# Mutational analysis of a nanobody designed against holo-[acyl-carrier-protein] synthase

The target was holo-[acyl-carrier-protein] synthase from Actinomycetes: MAIRVGVDVVHISRMRRLLDQQPGLRTELFTSGERRTCGERRNGVGRLAARFAAKEAVLKAFGTGIGPRMRWIDVEIVTGALGRPSVQLYGEVAAVSARRGTQEIDVSLSHTGDVAVANAVVVTSPPDRPGEEEPSCCSS

The starting binder was a nanobody of 115 residues: EVQLVESGGGLVQAGESLRLSCAASGSTLPINTMGWYRQPPGKQREGVAAITSGGLIAYAESVKGRFAISKANAKNTVYLQMNSLRPEDTAVYYCKVRIGRRSYWGQGTQVTVSS

Modelled complex:
Amino acid sequence: MAIRVGVDVVHISRMRRLLDQQPGLRTELFTSGERRTCGERRNGVGRLAARFAAKEAVLKAFGTGIGPRMRWIDVEIVTGALGRPSVQLYGEVAAVSARRGTQEIDVSLSHTGDVAVANAVVVTSPPDRPGEEEPSCCSS
Amino acid sequence: EVQLVESGGGLVQAGESLRLSCAASGSTLPINTMGWYRQPPGKQREGVAAITSGGLIAYAESVKGRFAISKANAKNTVYLQMNSLRPEDTAVYYCKVRIGRRSYWGQGTQVTVSS
Repeated sequence: MAIRVGVDVVHISRMRRLLDQQPGLRTELFTSGERRTCGERRNGVGRLAARFAAKEAVLKAFGTGIGPRMRWIDVEIVTGALGRPSVQLYGEVAAVSARRGTQEIDVSLSHTGDVAVANAVVVTSPPDRPGEEEPSCCSS
Repeated sequence: EVQLVESGGGLVQAGESLRLSCAASGSTLPINTMGWYRQPPGKQREGVAAITSGGLIAYAESVKGRFAISKANAKNTVYLQMNSLRPEDTAVYYCKVRIGRRSYWGQGTQVTVSS
């Protein structure tokens, strides 16, 4: 069992300016579910910035960052019934996660003032021998 | 001695829903991952959705927003809720579970979506 961590910090004011200046950026960075959850008005940008920090933190915990064929929407921060964030994966990020034997991803997000921060913990159960029996649910 | 019992396939019209179930039995070891694969006619088998013991969920892009995977840990059962079905979802759907280092496959259940 291996534990990896990632952290990211985002300036909310910078995120706001970028989203205002680039209309397509919001859909490039966030899923429709994330946009609905965080709100699509200016008062939701702090929550969006925290979600972006969480996506970065997850990818840092994988050790890849945003890589070839990966998209920011391949990492979705989903809010559960009690407001607890969870992670769903898609596309190439899901494939990387599966190859590493990822069993759990936990994230924590917060924002205050002009700062959004997130951390991620990734728990893998890598085989003692390179495993061939990984679930491969998403191919590129 | 690991046994997978799949259910819930059938013939439906486009836009309708189906729910697949797969119950695993015969193991004393914890299940690491449960998932669904499908093989459309004349095509290679492809992954559809998976859920891990830690609750991590992954979906194929083609089913995102339409399909939902879930599990009942006390029953060692995985479900696939398939909404807004399309003719291209027609396939044999297979349950797959990973227990330790081994994977086990169900026999497959046919899902046919007519226009």

All structures and binding outcomes described here were computed, not measured. Residues are numbered sequentially along each chain, without an antibody numbering scheme.

The site centred on two target strands, Ser86 to Leu89 and Gln103 to Ile105. In the starting model, the binder's CDR2 loop lay along them: Ile57 and Tyr59 made backbone hydrogen bonds to target Leu89, Leu56 rested against target Leu89, Thr102 and Ile105, and Thr52, Ser53 and Gly54 hydrogen-bonded to target Gln103. Binder Glu61 and Arg101 formed salt bridges with target Arg71 and Asp128, respectively. Each variant was made from, and compared with, the best design so far, called the incumbent.

Variant 1. Relative to the starting design, I57V/K96R made the nanobody a poorer predicted binder. Binder Ile57 had leaned on target Gln88 while pairing with the backbone of Leu89, and Lys96 in CDR3 had only grazed target Glu134 and Pro135. The variant could not be placed reliably on the target. The shorter valine may have covered Gln88 less well, but its effect could not be separated from that of the arginine.

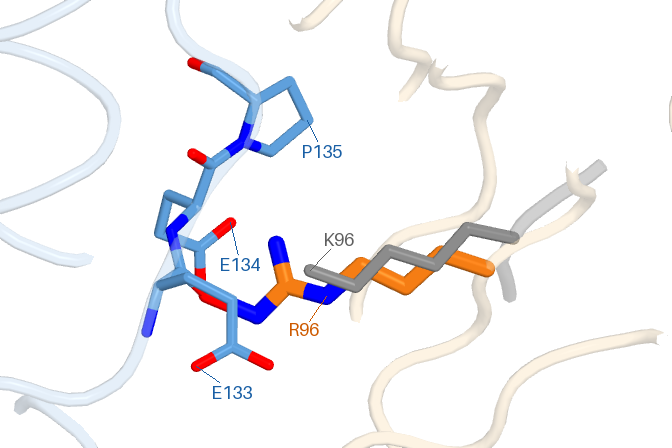
K96R beside target Glu133, Glu134 and Pro135, with the old side chain in gray, the new one in orange and target residues in blue. Throughout, dashed lines are the polar contacts of just the one model drawn; some don't hold up in repeat predictions, and the text doesn't count them.

Variant 2. I57K/Y59F, applied to the starting design, yielded a tighter predicted binder, which became the incumbent. Both binder positions kept their backbone bonds to target Leu89. Lys57 lay against target Gln88 as isoleucine had, and Phe59 met target Tyr90 as tyrosine had. A long side chain with a charged tip may suit a polar neighbour such as glutamine, but the unchanged contacts did not explain the gain.

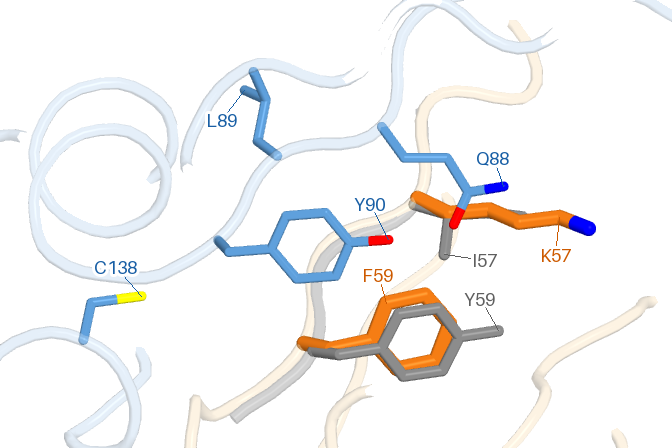
I57K/Y59F with target Gln88, Leu89 and Tyr90.

Variant 3. With T52S/G54R, the design ranked below the incumbent in predicted binding. Binder Ser52 preserved the threonine's contacts with target Gln103, and binder Thr33 gained a hydrogen bond to that residue. Arg54 formed a salt bridge with target Glu104 but lacked the backbone bond that Gly54 had made to Gln103. Glycine allows backbone angles that are costly for other residues, so the new ion pair may have come at the price of a strained loop.

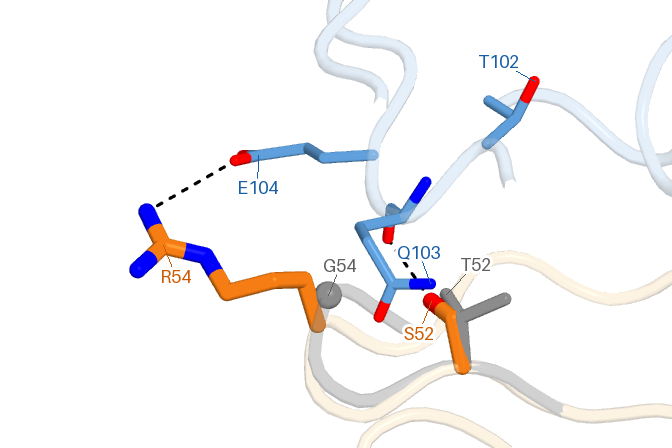
T52S/G54R with target Thr102, Gln103 and Glu104.

Variant 4. The modelled binding of G54R/L56F underperformed that of the incumbent. Binder Phe56 retained the leucine's partners and also reached target Val87, to which binder Lys57 gained a backbone bond. Arg54 contacted target Glu104 and paired with Asp106, but sat near the positive charge of target Arg84. Binder Thr52 switched its hydrogen bond from target Gln103 to Glu104, Ser53 lost its bond to Gln103, and binder Arg98 left target Pro127. Repulsion and lost contacts may together have outweighed the additions.

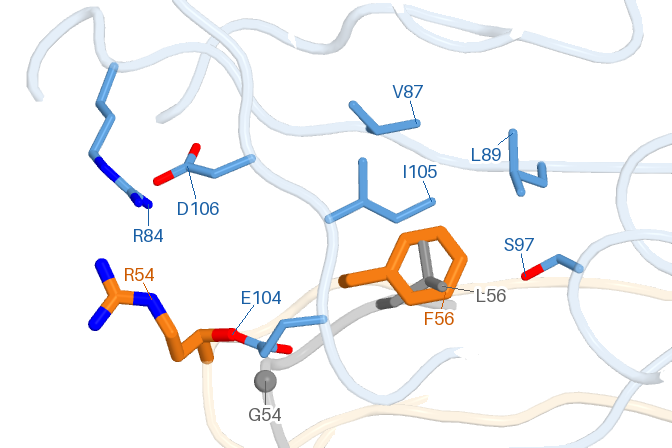
G54R/L56F with target Arg84, Val87, Leu89, Glu104, Ile105 and Asp106.

Variant 5. Relative to the incumbent, T52S/L56F made the nanobody a better predicted binder, and both mutations were carried forward. Binder Phe56 added target Val87 and Glu104 to the patch that leucine had covered. The hydrogen bonds of binder residues 52 and 54 moved from target Gln103 to Glu104, and Ser53 lost its bond to Gln103. Binder Thr33 came to rest on Gln103, while Lys57 gained a backbone bond to target Val87. The larger ring plausibly filled the hydrophobic patch better and favored longer strand pairing. Each mutation had lost when paired with G54R, which suggested that the arginine had been the liability.

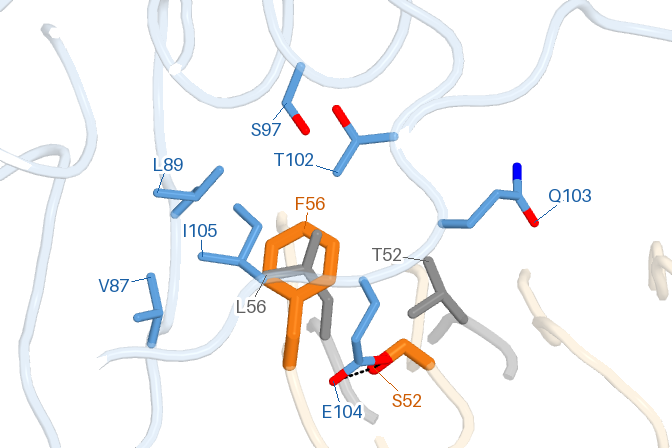
T52S/L56F with target Val87, Leu89 and Thr102 to Ile105.

Variant 6. S53R/G55T, applied to this new incumbent, yielded tighter computed binding and was retained. Binder Arg53, like the serine before it, only brushed target Glu104. Thr55 kept the glycine's faint contact with Glu104 and also skimmed target Ser86 and Val87, while Asn32 in CDR1 settled against target Gln103. These small changes did not clearly account for the improvement, and neither mutation could be credited alone.

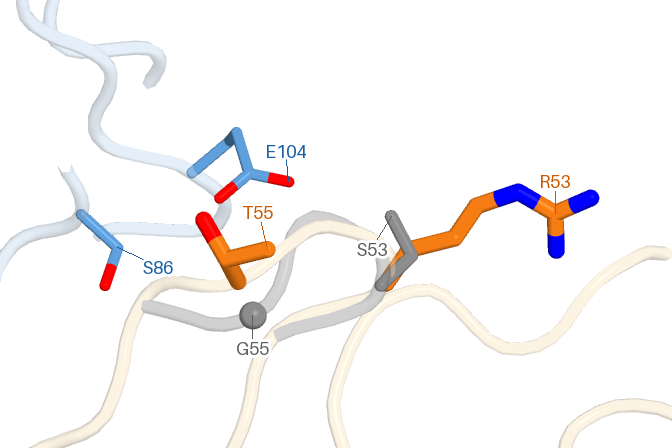
S53R/G55T with target Ser86 and Glu104.

Variant 7. With S52R/F56T, the design ranked far below the incumbent as a predicted binder. Binder Ser52 had hydrogen-bonded to target Glu104, and Phe56 had covered target Leu89, Thr102 and Ile105. No dependable model of the new complex emerged. Threonine was probably too small to replace the ring, and arginine may have been too bulky for a position previously held by small hydroxyl side chains.

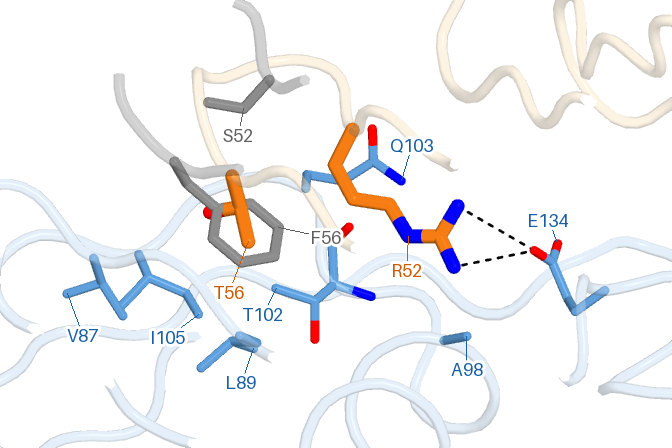
S52R/F56T with target Val87, Leu89, Thr102, Gln103 and Ile105.

Variant 8. The predicted binding of F56N/R102K fell far short of the incumbent's. The variant's position on the target was left uncertain. Binder Arg102 had made only glancing contact with target Asp128, and lysine conserved its charge. The likelier cause was therefore the exchange of Phe56 for a small polar amide, a poor match for target Leu89 and Ile105.

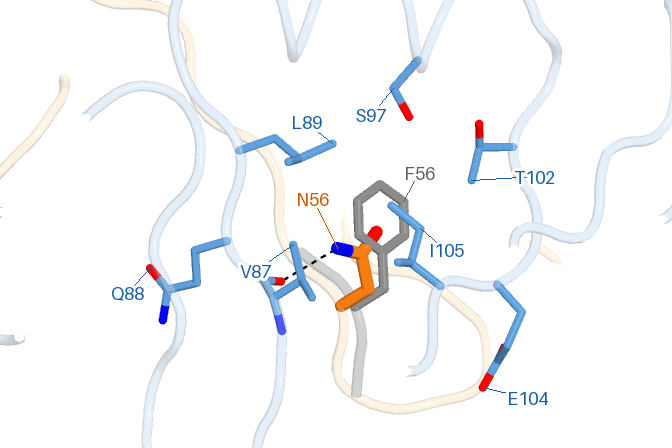
F56N with target Val87, Leu89, Thr102 and Ile105.

Variant 9. Relative to the incumbent, G54Y/F59I made the nanobody a much poorer predicted binder. Binder Tyr54 kept the backbone hydrogen bond to target Glu104 and now pressed against that residue, as did binder Phe56. Ile59 still paired with target Leu89 and touched Tyr90. The contacts thus offered no explanation. Losing the flexibility of glycine, or the aromatic ring beside Tyr90, may have been responsible.

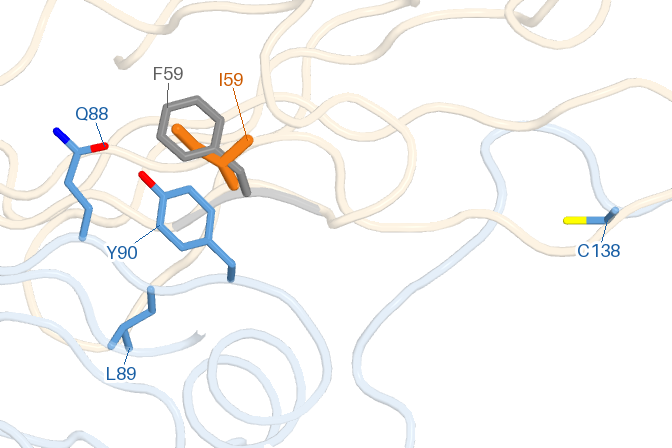
F59I with target Gln88, Leu89 and Tyr90.

Variant 10. R53K/R98Y, applied to the incumbent, yielded a looser predicted binder. Binder position 53 stayed positive and at the fringe of target Glu104. In CDR3, Arg98 had hydrogen-bonded to the backbone of target Ser125 and Pro126, whereas Tyr98 merely lay against Gln103 and Ser125. Arginine is well suited to engaging neighbouring carbonyl groups, and a new bond from binder Thr33 to the Gln103 backbone may have been too little compensation.

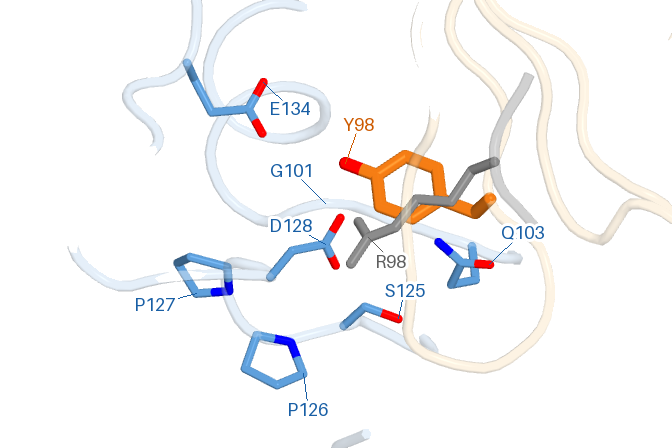
R98Y with target Gln103, Ser125, Pro126 and Pro127.

Variant 11. With R53G/K57I, the design was predicted to bind far less well than the incumbent. Binder Ile57 kept the backbone bonds to target Val87 and Leu89 but lost the lysine's contact with Gln88. Gly53, like arginine, hardly met target Glu104, and binder Thr55 gained hydrogen bonds to target Glu104 and Ile105. The lost packing, a more mobile loop and the removal of two positive charges were all possible causes.

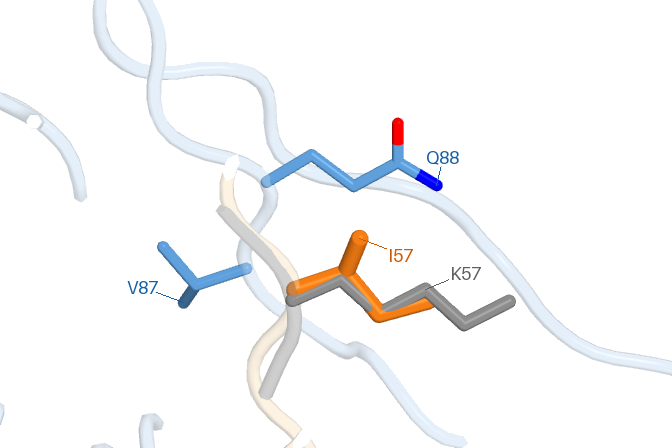
K57I with target Val87 and Gln88.

Variant 12. The modelled binding of F59Y/R102E paralleled that of the incumbent, which stayed in place. Binder Tyr59 made the same contacts with target Leu89 and Tyr90 as phenylalanine. Glu102 brought a negative charge near target Asp128, which arginine had scarcely reached. Unless the two effects cancelled, neither the hydroxyl nor this peripheral charge mattered much, hinting that I57K had supplied the gain in variant 2.

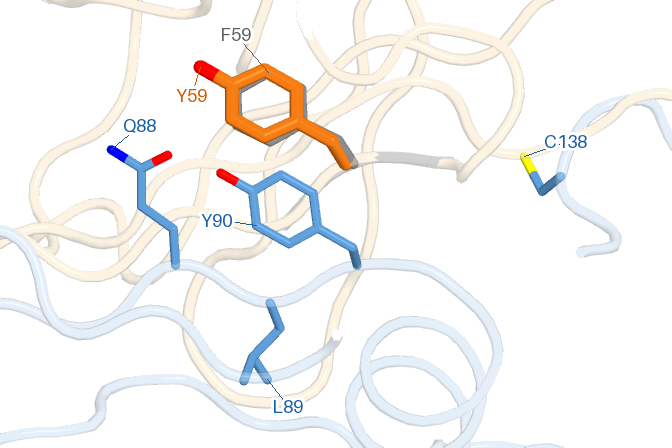
F59Y with target Gln88, Leu89 and Tyr90.

Variant 13. Relative to the incumbent, K57F/R101K made the nanobody a far poorer predicted binder. Binder Lys57 had lain along the target strand from Val87 to Leu89, and Arg101 had formed a salt bridge with target Asp128. The variant gave no trustworthy binding geometry. A rigid ring may have fitted badly beside target Gln88, or lysine may have failed to reproduce the arginine's ion pair.

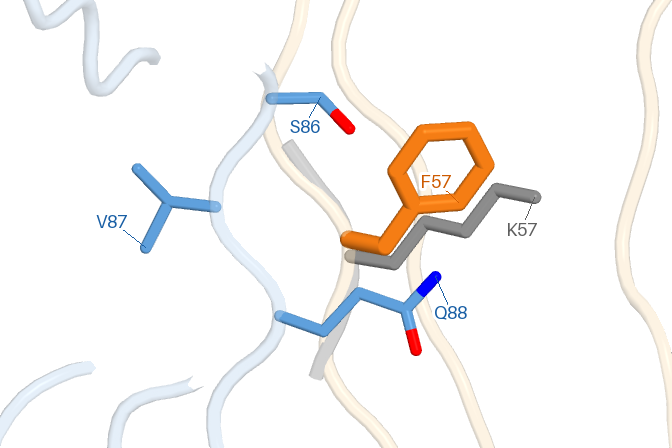
K57F with target Ser86, Val87 and Gln88.

Variant 14. F56D/A58V, applied to the incumbent, yielded far looser computed binding. Again the complex could not be modelled with confidence. In the incumbent's arrangement, binder Asp56 would have put a charge against target Leu89 and Ile105, where the ring had been, probably at a high cost in desolvation. Binder Ala58 had only lightly touched target Leu89 and Ala94, and the valine's contribution remained unknown.

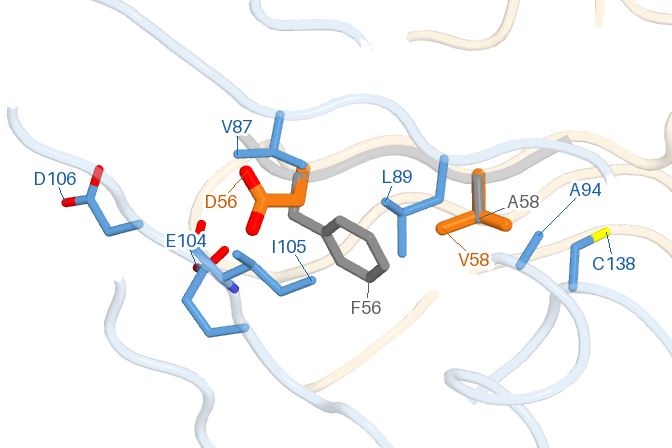
F56D/A58V laid onto the incumbent's pose, with target Val87, Leu89, Ala94 and Ile105.

Variant 15. With N32S/A50H, the design ranked alongside the incumbent in predicted binding and was not adopted. Binder Ser32 rested on target Gln103 as asparagine had. His50 reached target Cys137, whereas alanine had had no consistent partner. That added contact lay near the end of the target chain, where mobility may have limited its value.

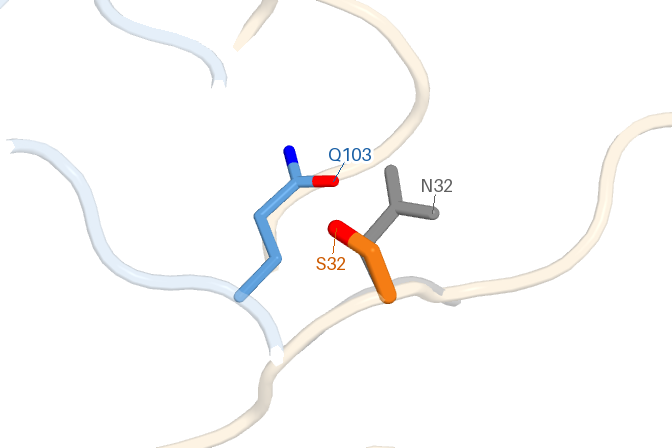
N32S with target Gln103.

The best design overall was variant 6, which carried T52S/S53R/G55T/L56F/I57K/Y59F and was predicted to bind far better than the starting nanobody, with a confidently modelled interface.

Its sequence was: EVQLVESGGGLVQAGESLRLSCAASGSTLPINTMGWYRQPPGKQREGVAAISRGTFKAFAESVKGRFAISKANAKNTVYLQMNSLRPEDTAVYYCKVRIGRRSYWGQGTQVTVSS

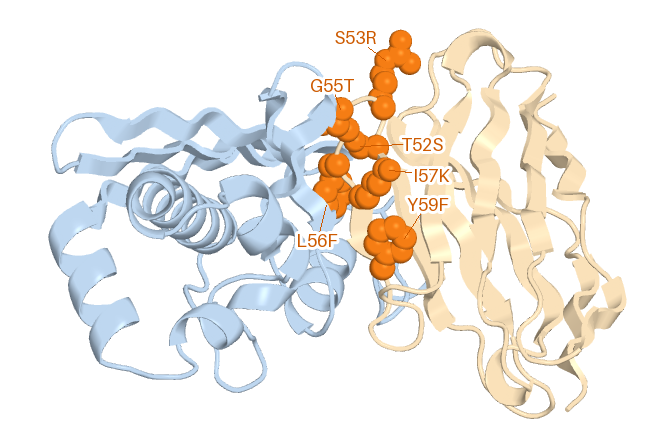
The final complex, with the target in pale blue, the binder in pale orange and the side chains that differ from the start as orange spheres.

The predictions favored a binder whose CDR2 pairs with the backbone of target Val87 and Leu89 through positions 57 and 59. Along that stretch they favored a large hydrophobic side chain at 56, with phenylalanine covering target Leu89, Thr102 and Ile105, lysine at 57 beside target Gln88, and phenylalanine or tyrosine at 59 against target Tyr90. Near target Glu104, the preferred binder had a small hydroxyl side chain at 52 and glycine at 54, together with Arg53 and Thr55. In CDR3, it kept Arg98 for the backbone of target Ser125 and Pro126, and Arg101 for target Asp128. Binder positions 32, 50 and 102 appeared tolerant.

Because mutations came in pairs, these individual preferences remain inferences. The predictions argued most consistently against small polar or charged residues at binder position 56, bulky residues at 54, and hydrophobic replacements for Lys57.